# Nanobody recognition of an InsH transposase domain

The target was a bacterial protein containing a transposase InsH N-terminal domain. Its site was largely helical, with hydrophobic side chains bordered by polar and charged ones. All structures and outcomes below were computed, and none was measured.

Target sequence: MVFGGKLNRQNRWVILAELIPWDKVEEKYAALFVTNNGRPALPVRVALGALIIKEKSKLPDEELVEYIRESPYLQYFLGYEGYKDELPFDPSMMVHFRKRLSGNILKEINALIIEKNKADDEGRELCT

Starting nanobody: QVQLVESGGGVVQTGDSLMLSCTVSGHTSSVAVMGWFRQTPRKQREFVAAITWRKGTTIYGNSVKGRFTVSRDNAKNMVYLRMNSLKPEDTAVYFCAVMGNVFGDFYSEDGYDYWGQGTQVTVSS

In silico complex, binder last:
């Protein structure tokens, strides 16, 4: 059980994490995170999740990583399985995330959700 | 474009139960969260409850937690609000609402894109 099952399921970050189709997000964005120069590769969920948290909180990058460090709910949103009292990444990585995920990330994630919903409504994932 | 029609309102006594229904039609693939709000005259709409359409995760306002239950039936495109232990303070017009943008505030009317016409619930002393 992630976080020992202690998280409040009505928390907005828990609910939002359940609404986002992270497997579809990985499929769509994985190619943008292929490193070819030896830089550490963070999971797509961490990078996209950090951008989502940035957009909703409007915090500067340095305050953002401290906010994530202090919140089990934000760490759950980023895909952590338990609380870690450490920065998720160096705040300078936010520049890197923005370069790879240009445009309006919130609109793009909403579009992915709608695409998944359409597929589900036309019947279960078709074997095609 | 989503259309919503509420039903099931009426006049009941303090302590009674009532179930409201909301029929959802149109482009239902754009539905992320279904919410219930209520409004008395001259006040803003108050959040009552919400349910995520696909996974059925429920959210309740503090004034109704433990008394109201929200549920959905995706096969029938219906959302329900079961209201138990009704009080005169629950008297209001109840609205069903749809959130399509998942990044909106679940608890605020500003987070919801489409609304029904409302159904009146009156709880007599």
């Amino acid at each position: 059980m992630v976080f020992g099952g202690k998280l409040n399921r009505q928390n907005r970050w828990v609910i939002l994490a359940e609404l986002i189709p992270w497997d579809k997000v990985e499929e769509k964005y994985a190619a943008l995170f292929v490193t070819n120069n030896g830089r550490p590769a963070l999971p797509v969920r961490v990078a996209l999740g950090a951008l989502i948290i940035k957009e909703k909180s409007k915090l500067p990058d340095e305050e953002l990583v401290e906010y994530i460090r202090e919140s089990p709910y934000l760490q759950y949103f980023l895909g952590y399985e338990g609380y870690k009292d450490e920065l998720p990444f160096d705040p300078s990585m936010m520049v890197h995330f923005r370069k790879r995920l240009s445009g309006n990330i919130l609109k793009e994630i909403n579009a992915l959700i709608i695409e998944k919903n359409k597929a589900d409504d036309e019947g279960r994932e078709l074997c095609t | 474009q989503v259309q919503l029609v509420e039903s099931g309102g009426g006049v009941v006594q303090t302590g009674d139960s009532l179930m409201l229904s909301c029929t959802v039609s149109g482009h239902t693939s754009s539905v992320a969260v279904m919410g219930w709000f209520r409004q008395t005259p001259r006040k803003q709409r108050e959040f009552v409850a919400a349910i995520t359409w696909r996974k059925g995760t429920t959210i309740y306002g503090n004034s109704v937690k433990g008394r109201f239950t929200v549920s959905r039936d995706n096969a029938k495109n219906m959302v329900y609000l079961r209201m138990n232990s009704l009080k005169p303070e629950d008297t209001a017009v109840y609205f069903c609402a749809v959130m399509g943008n998942v990044f909106g505030d679940f608890y605020s009317e500003d987070g919801y894109d489409y609304w029904g016409q409302g159904t009146q619930v009156t709880v007599s002393s």

Numbering is sequential along each chain, not by an antibody scheme. Edited residues belong to the binder, and the residues they touch belong to the target.

## CDR1, CDR2 and the helix around target N117

Trial 1 made A32N in CDR1, where alanine grazed target L19. Carrying it, the binder was predicted to attach more firmly, and it became the current lead. N32 hydrogen-bonded to target N117, suggesting that the longer, polar side chain reached a surface alanine could not.

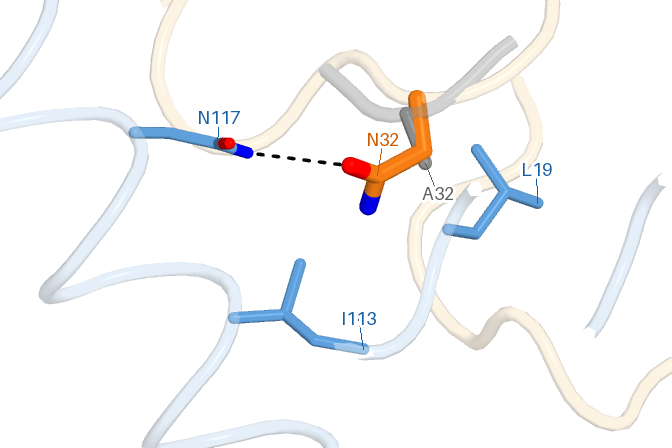
A32N near target L19, I113 and N117, with the old side chain gray, the new one orange and target residues blue. Throughout, dashed lines are the polar contacts of just the one model drawn; the text follows the consensus of the predictions, so the two can differ.

Trial 2 combined S29Y and T57S. S29 touched target K118 and bonded through its backbone to N117, while T57 in CDR2 lay against I15. Engineered into the current lead, the pair tightened predicted binding and was kept. Y29 added packing on target I114, plausibly covering exposed hydrophobic surface, and S57 hydrogen-bonded to E18. Either could have been responsible.

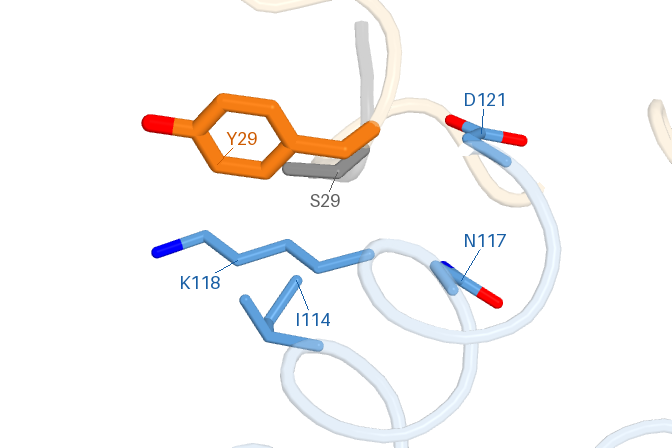
S29Y beside target I114, N117, K118 and D121.

Trial 3 paired Y29K with R54Y. Y29 covered target I114 and K118, while R54 in CDR2 hydrogen-bonded to N117 and formed a salt bridge with D121, close to the like-charged R124. Predicted binding was greatly weakened. No reliable pose emerged, leaving the cause unresolved.

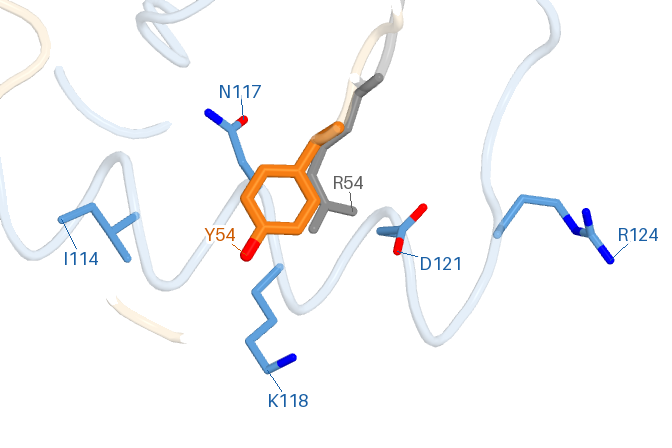
R54Y with target N117, D121 and R124.

Trial 4 replaced the same residues with Y29H and R54S. The computed result was a large loss relative to the current lead. H29 kept its backbone bond but left target I114, and S54 found no stable partner. Reduced coverage of this helix may have contributed.

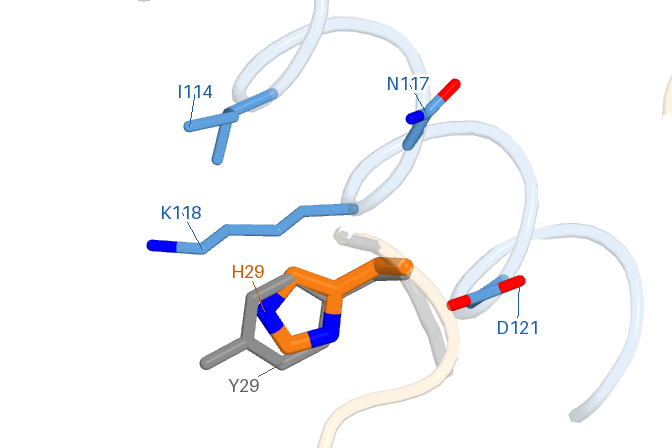
Y29H beside target I114, N117 and K118.

## CDR3, the hydrophobic patch and its rim

Trial 5 introduced S30G, T52V, F103V and F106R. S30 grazed target I114, T52 touched L19, and F106 rested on R12, I15 and L19. F103 nestled among target L16, I20, I52, L106, I109 and N110, its backbone bonding to K56. On the predictions, this set was a major setback. There was no dependable pose, although valine would probably underfill the ring's pocket.

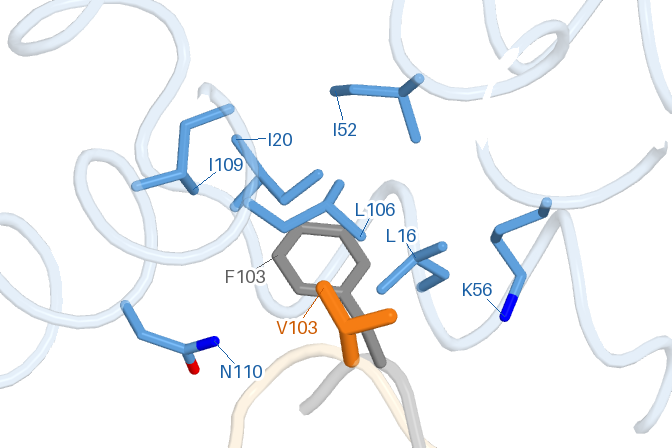
F103V, laid onto the earlier design's pose, among target L16, I20, I52 and L106.

Trial 6 combined N101E, replacing a hydrogen-bond partner of target N110, with F103I in that pocket. Carrying both, the binder was predicted to attach far less firmly. E101 only brushed N110, and I103 no longer reached target I20, I52, I109 or N110. Hydrophobicity without the ring's shape seemed insufficient, though neither edit was isolated.

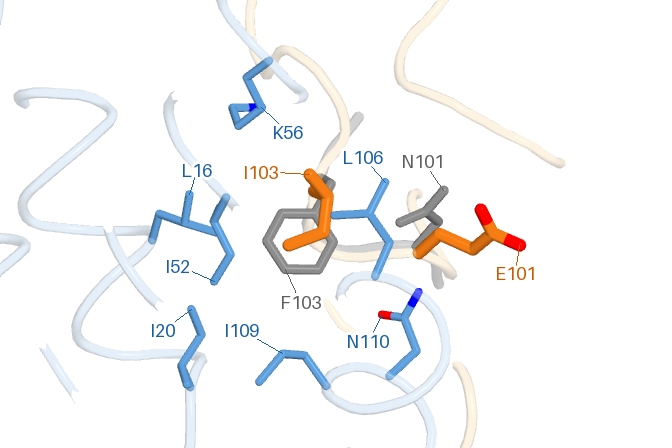
F103I and N101E near target L16, I52, L106 and N110.

Trial 7 made N101Y, V102A, F103Y and F106T. Besides the contacts described for the other three, V102 packed against target L16, L19 and I113 and bonded through its backbone to N110. Together, the edits sharply loosened predicted binding. No pose was trustworthy; lost hydrophobic bulk and a hydroxyl in an oily pocket were both possible causes.

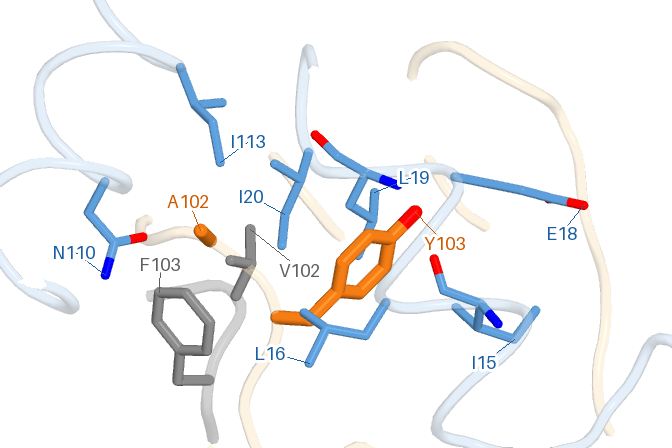
F103Y and V102A, laid onto the earlier design's pose, near target L16, L19 and I113.

Trial 8 returned to CDR1 with Y29F and N32Q, altering the ring on target I114 and the amide bonded to N117. Predicted binding was essentially unchanged. F29 retained tyrosine's contacts, suggesting a dispensable hydroxyl, while Q32 traded the hydrogen bond for light contacts.

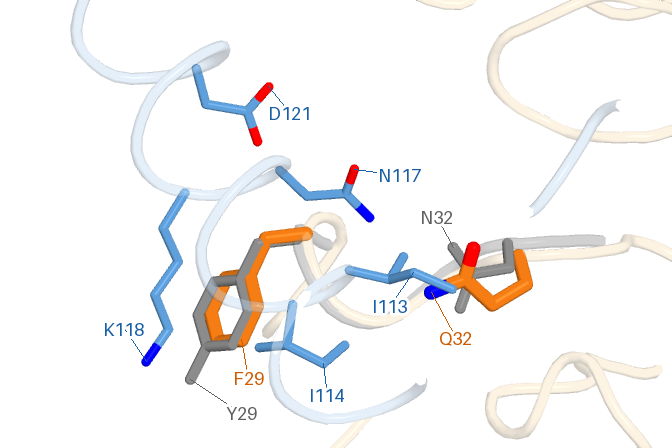
Y29F and N32Q along target I113, I114, N117 and K118.

Trial 9 paired V102Y with Y107W. V102 sat on the hydrophobic patch, and Y107 hydrogen-bonded to the backbone of target Q10. The computed result was a large loss. W107 lay against target R12, while Y102 kept only its backbone bond, and binder N101 and F103 both lost contact with target N110. Tyrosine was probably too bulky for valine's place.

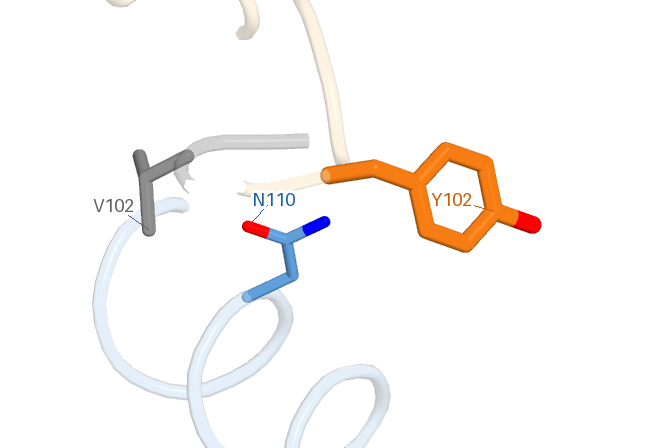
V102Y near target N110, with the old binder laid onto the new pose.

## Contacts across the three loops

Trial 10 combined R54H and N101S, changing partners of target N117, D121 and N110. By prediction, the pair was a severe loss. H54 still touched N117 but lacked the hydrogen bond and salt bridge, while S101 kept a bond to N110. The polar contacts lost at position 54 offered one possible explanation.

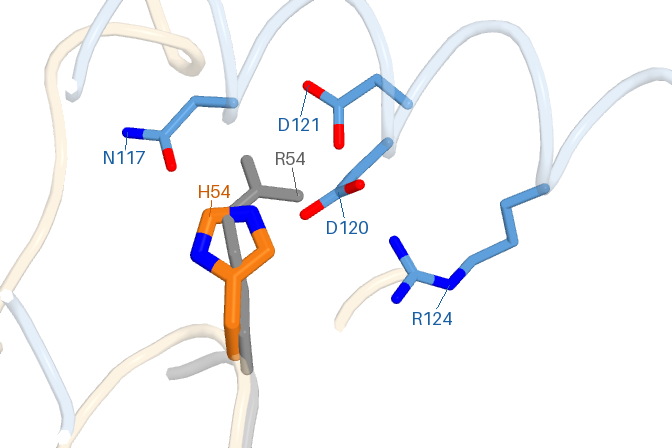
R54H near target N117, D121 and R124.

Trial 11 made N32A, R54K, S57Q and Y107E, replacing hydrogen-bond partners of target N117, E18 and Q10. Carrying these, the binder was expected to attach less firmly. K54 paired with target D120 instead of D121, near the like-charged K116. Q57 packed on target I15 and E18, A32 grazed L19, and E107 had no steady partner. Undoing the edit from trial 1 plausibly contributed.

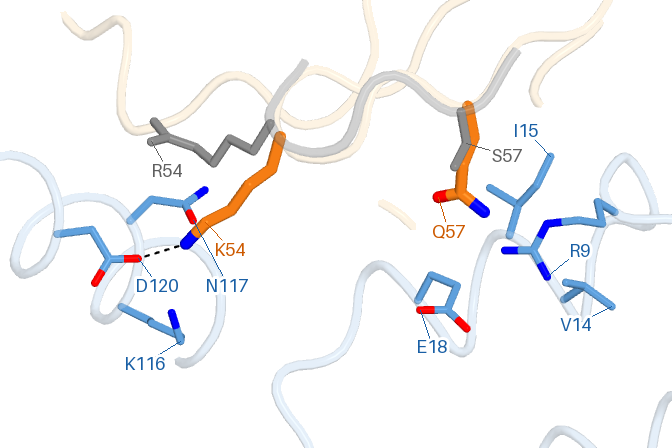
R54K and S57Q with target I15, E18, K116 and D120.

Trial 12 introduced S57N and F103L, at the contact with target E18 and in the pocket. Engineered into the current lead, they loosened predicted binding. N57 preserved the E18 bond, whereas L103 reached target L16, I52 and L106 but missed I20, I109 and N110. Incomplete filling again seemed likely.

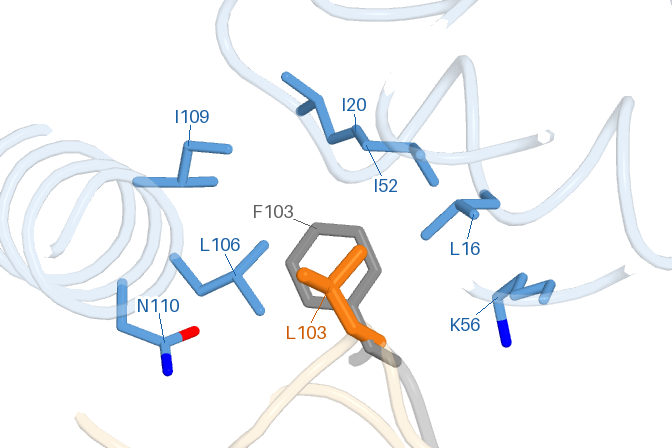
F103L among target L16, I20, I52, L106 and I109.

Trial 13 tested N32Q alone, lengthening the amide bonded to target N117. Predicted binding stayed level. Q32 lost the bond but brushed target L19, I113, I114 and N117, so occupying this space may have mattered as much as the bond itself.

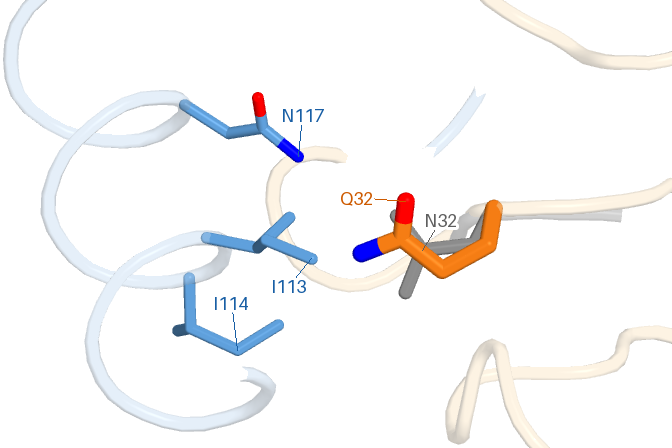
N32Q beside target I113, I114 and N117.

Trial 14 isolated F106R, replacing the ring on target R12, I15 and L19. The computed result was parity with the current lead. R106 still packed on I15 and hydrogen-bonded to the R12 backbone, apparently compensating for the ring. This edit alone therefore did not account for trial 5.

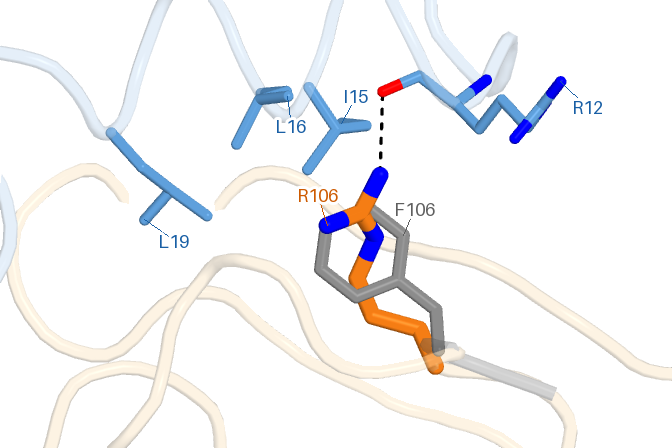
F106R near target R12, I15 and L19.

Trial 15 isolated Y107E, replacing a partner of the target Q10 backbone. For predicted binding, it made little difference. E107 held no lasting contact, suggesting that this peripheral bond contributed little.

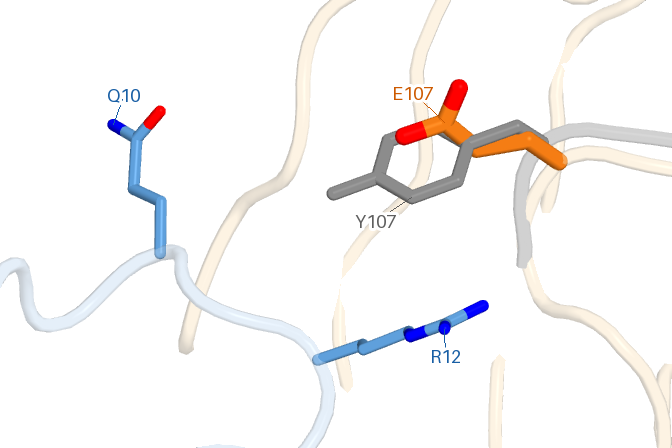
Y107E near target Q10 and R12.

## The loop flanks near target N110 and D121

Trial 16 combined T28I, S30L, M99L and G100T. T28 and M99 had no stable contacts, while S30 grazed target I114 and G100 grazed N110. Carrying all four, the binder was predicted to attach more firmly and became the current lead. The T100 backbone bonded to target N110 as binder N101 lost its bond there. I28 and L30 only brushed target D121 and I114, respectively, and L99 remained unengaged. These contacts did not clearly explain the gain.

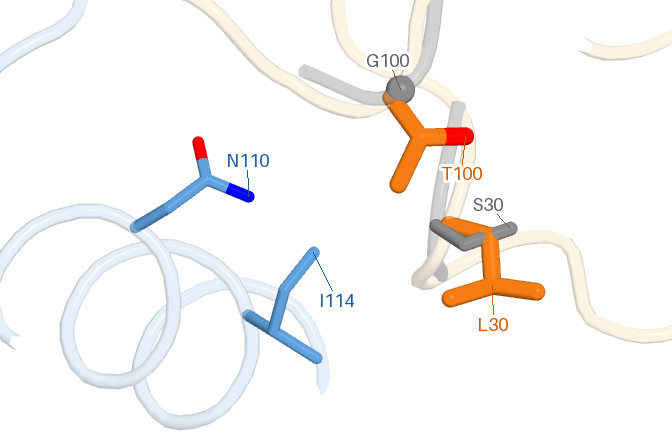
G100T and S30L near target N110 and I114.

Trial 17 paired R54L with G104D. R54 engaged target N117 and D121, and G104 lightly touched K56. The pair preserved predicted binding, although neither new side chain made a steady contact. The salt bridge thus appeared dispensable in this background, cautioning against blaming earlier losses on position 54 alone.

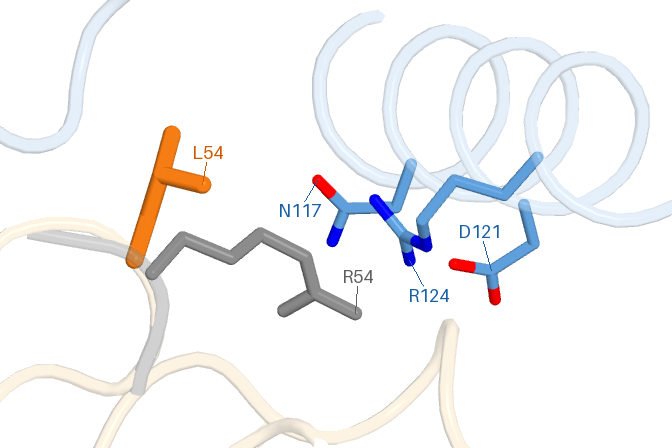
R54L near target N117, D121 and R124.

Trial 18 made I28H and N101Q, at residues that grazed target D121 and N110. Predicted binding was about the same. Both replacements remained in slight contact, consistent with minor roles in this design.

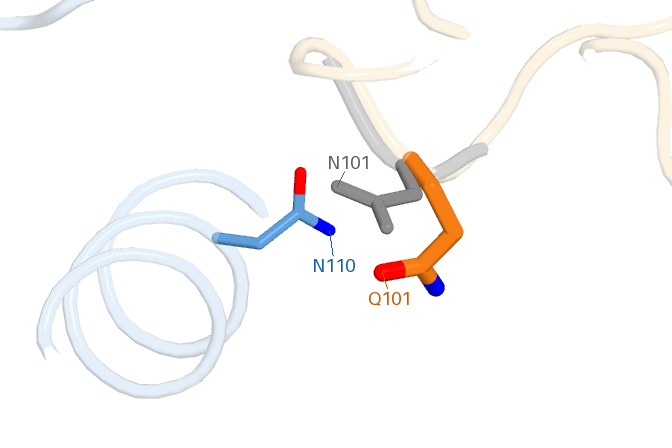
N101Q beside target N110.

## What the target favors

The best design came from trial 16 and carried T28I, S29Y, S30L, A32N, T57S, M99L and G100T. Its modelled interface was confident, and its predicted binding far exceeded that of the start.

Final sequence: QVQLVESGGGVVQTGDSLMLSCTVSGHIYLVNVMGWFRQTPRKQREFVAAITWRKGSTIYGNSVKGRFTVSRDNAKNMVYLRMNSLKPEDTAVYFCAVLTNVFGDFYSEDGYDYWGQGTQVTVSS

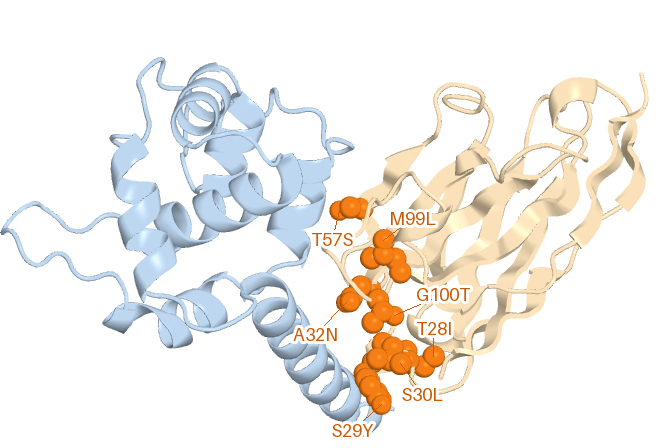
The final complex, with the target pale blue, the binder pale orange and side chains that differ from the start as orange spheres.

The predictions favored a hydrophobic CDR3 core: compact V102 against target L16, L19 and I113, and F103 filling the pocket of target L16, I20, I52, L106 and I109. Backbone bonds to target N110 and K56 accompanied this packing. Around it, they favored tyrosine or phenylalanine at binder position 29 over target I114, an amide at 32 near N117, and serine at 57 facing E18. Binder I28, L30, L99 and T100 were supported only as a group.

Binder positions 106 and 107 tolerated the charged replacements tested. R54 was a reasonable partner for target D121, although one variant managed without it. The predictions argued most consistently against resizing V102 or replacing F103, and also against lysine or histidine at 29. Every such variant fared worse, though each carried other edits as well.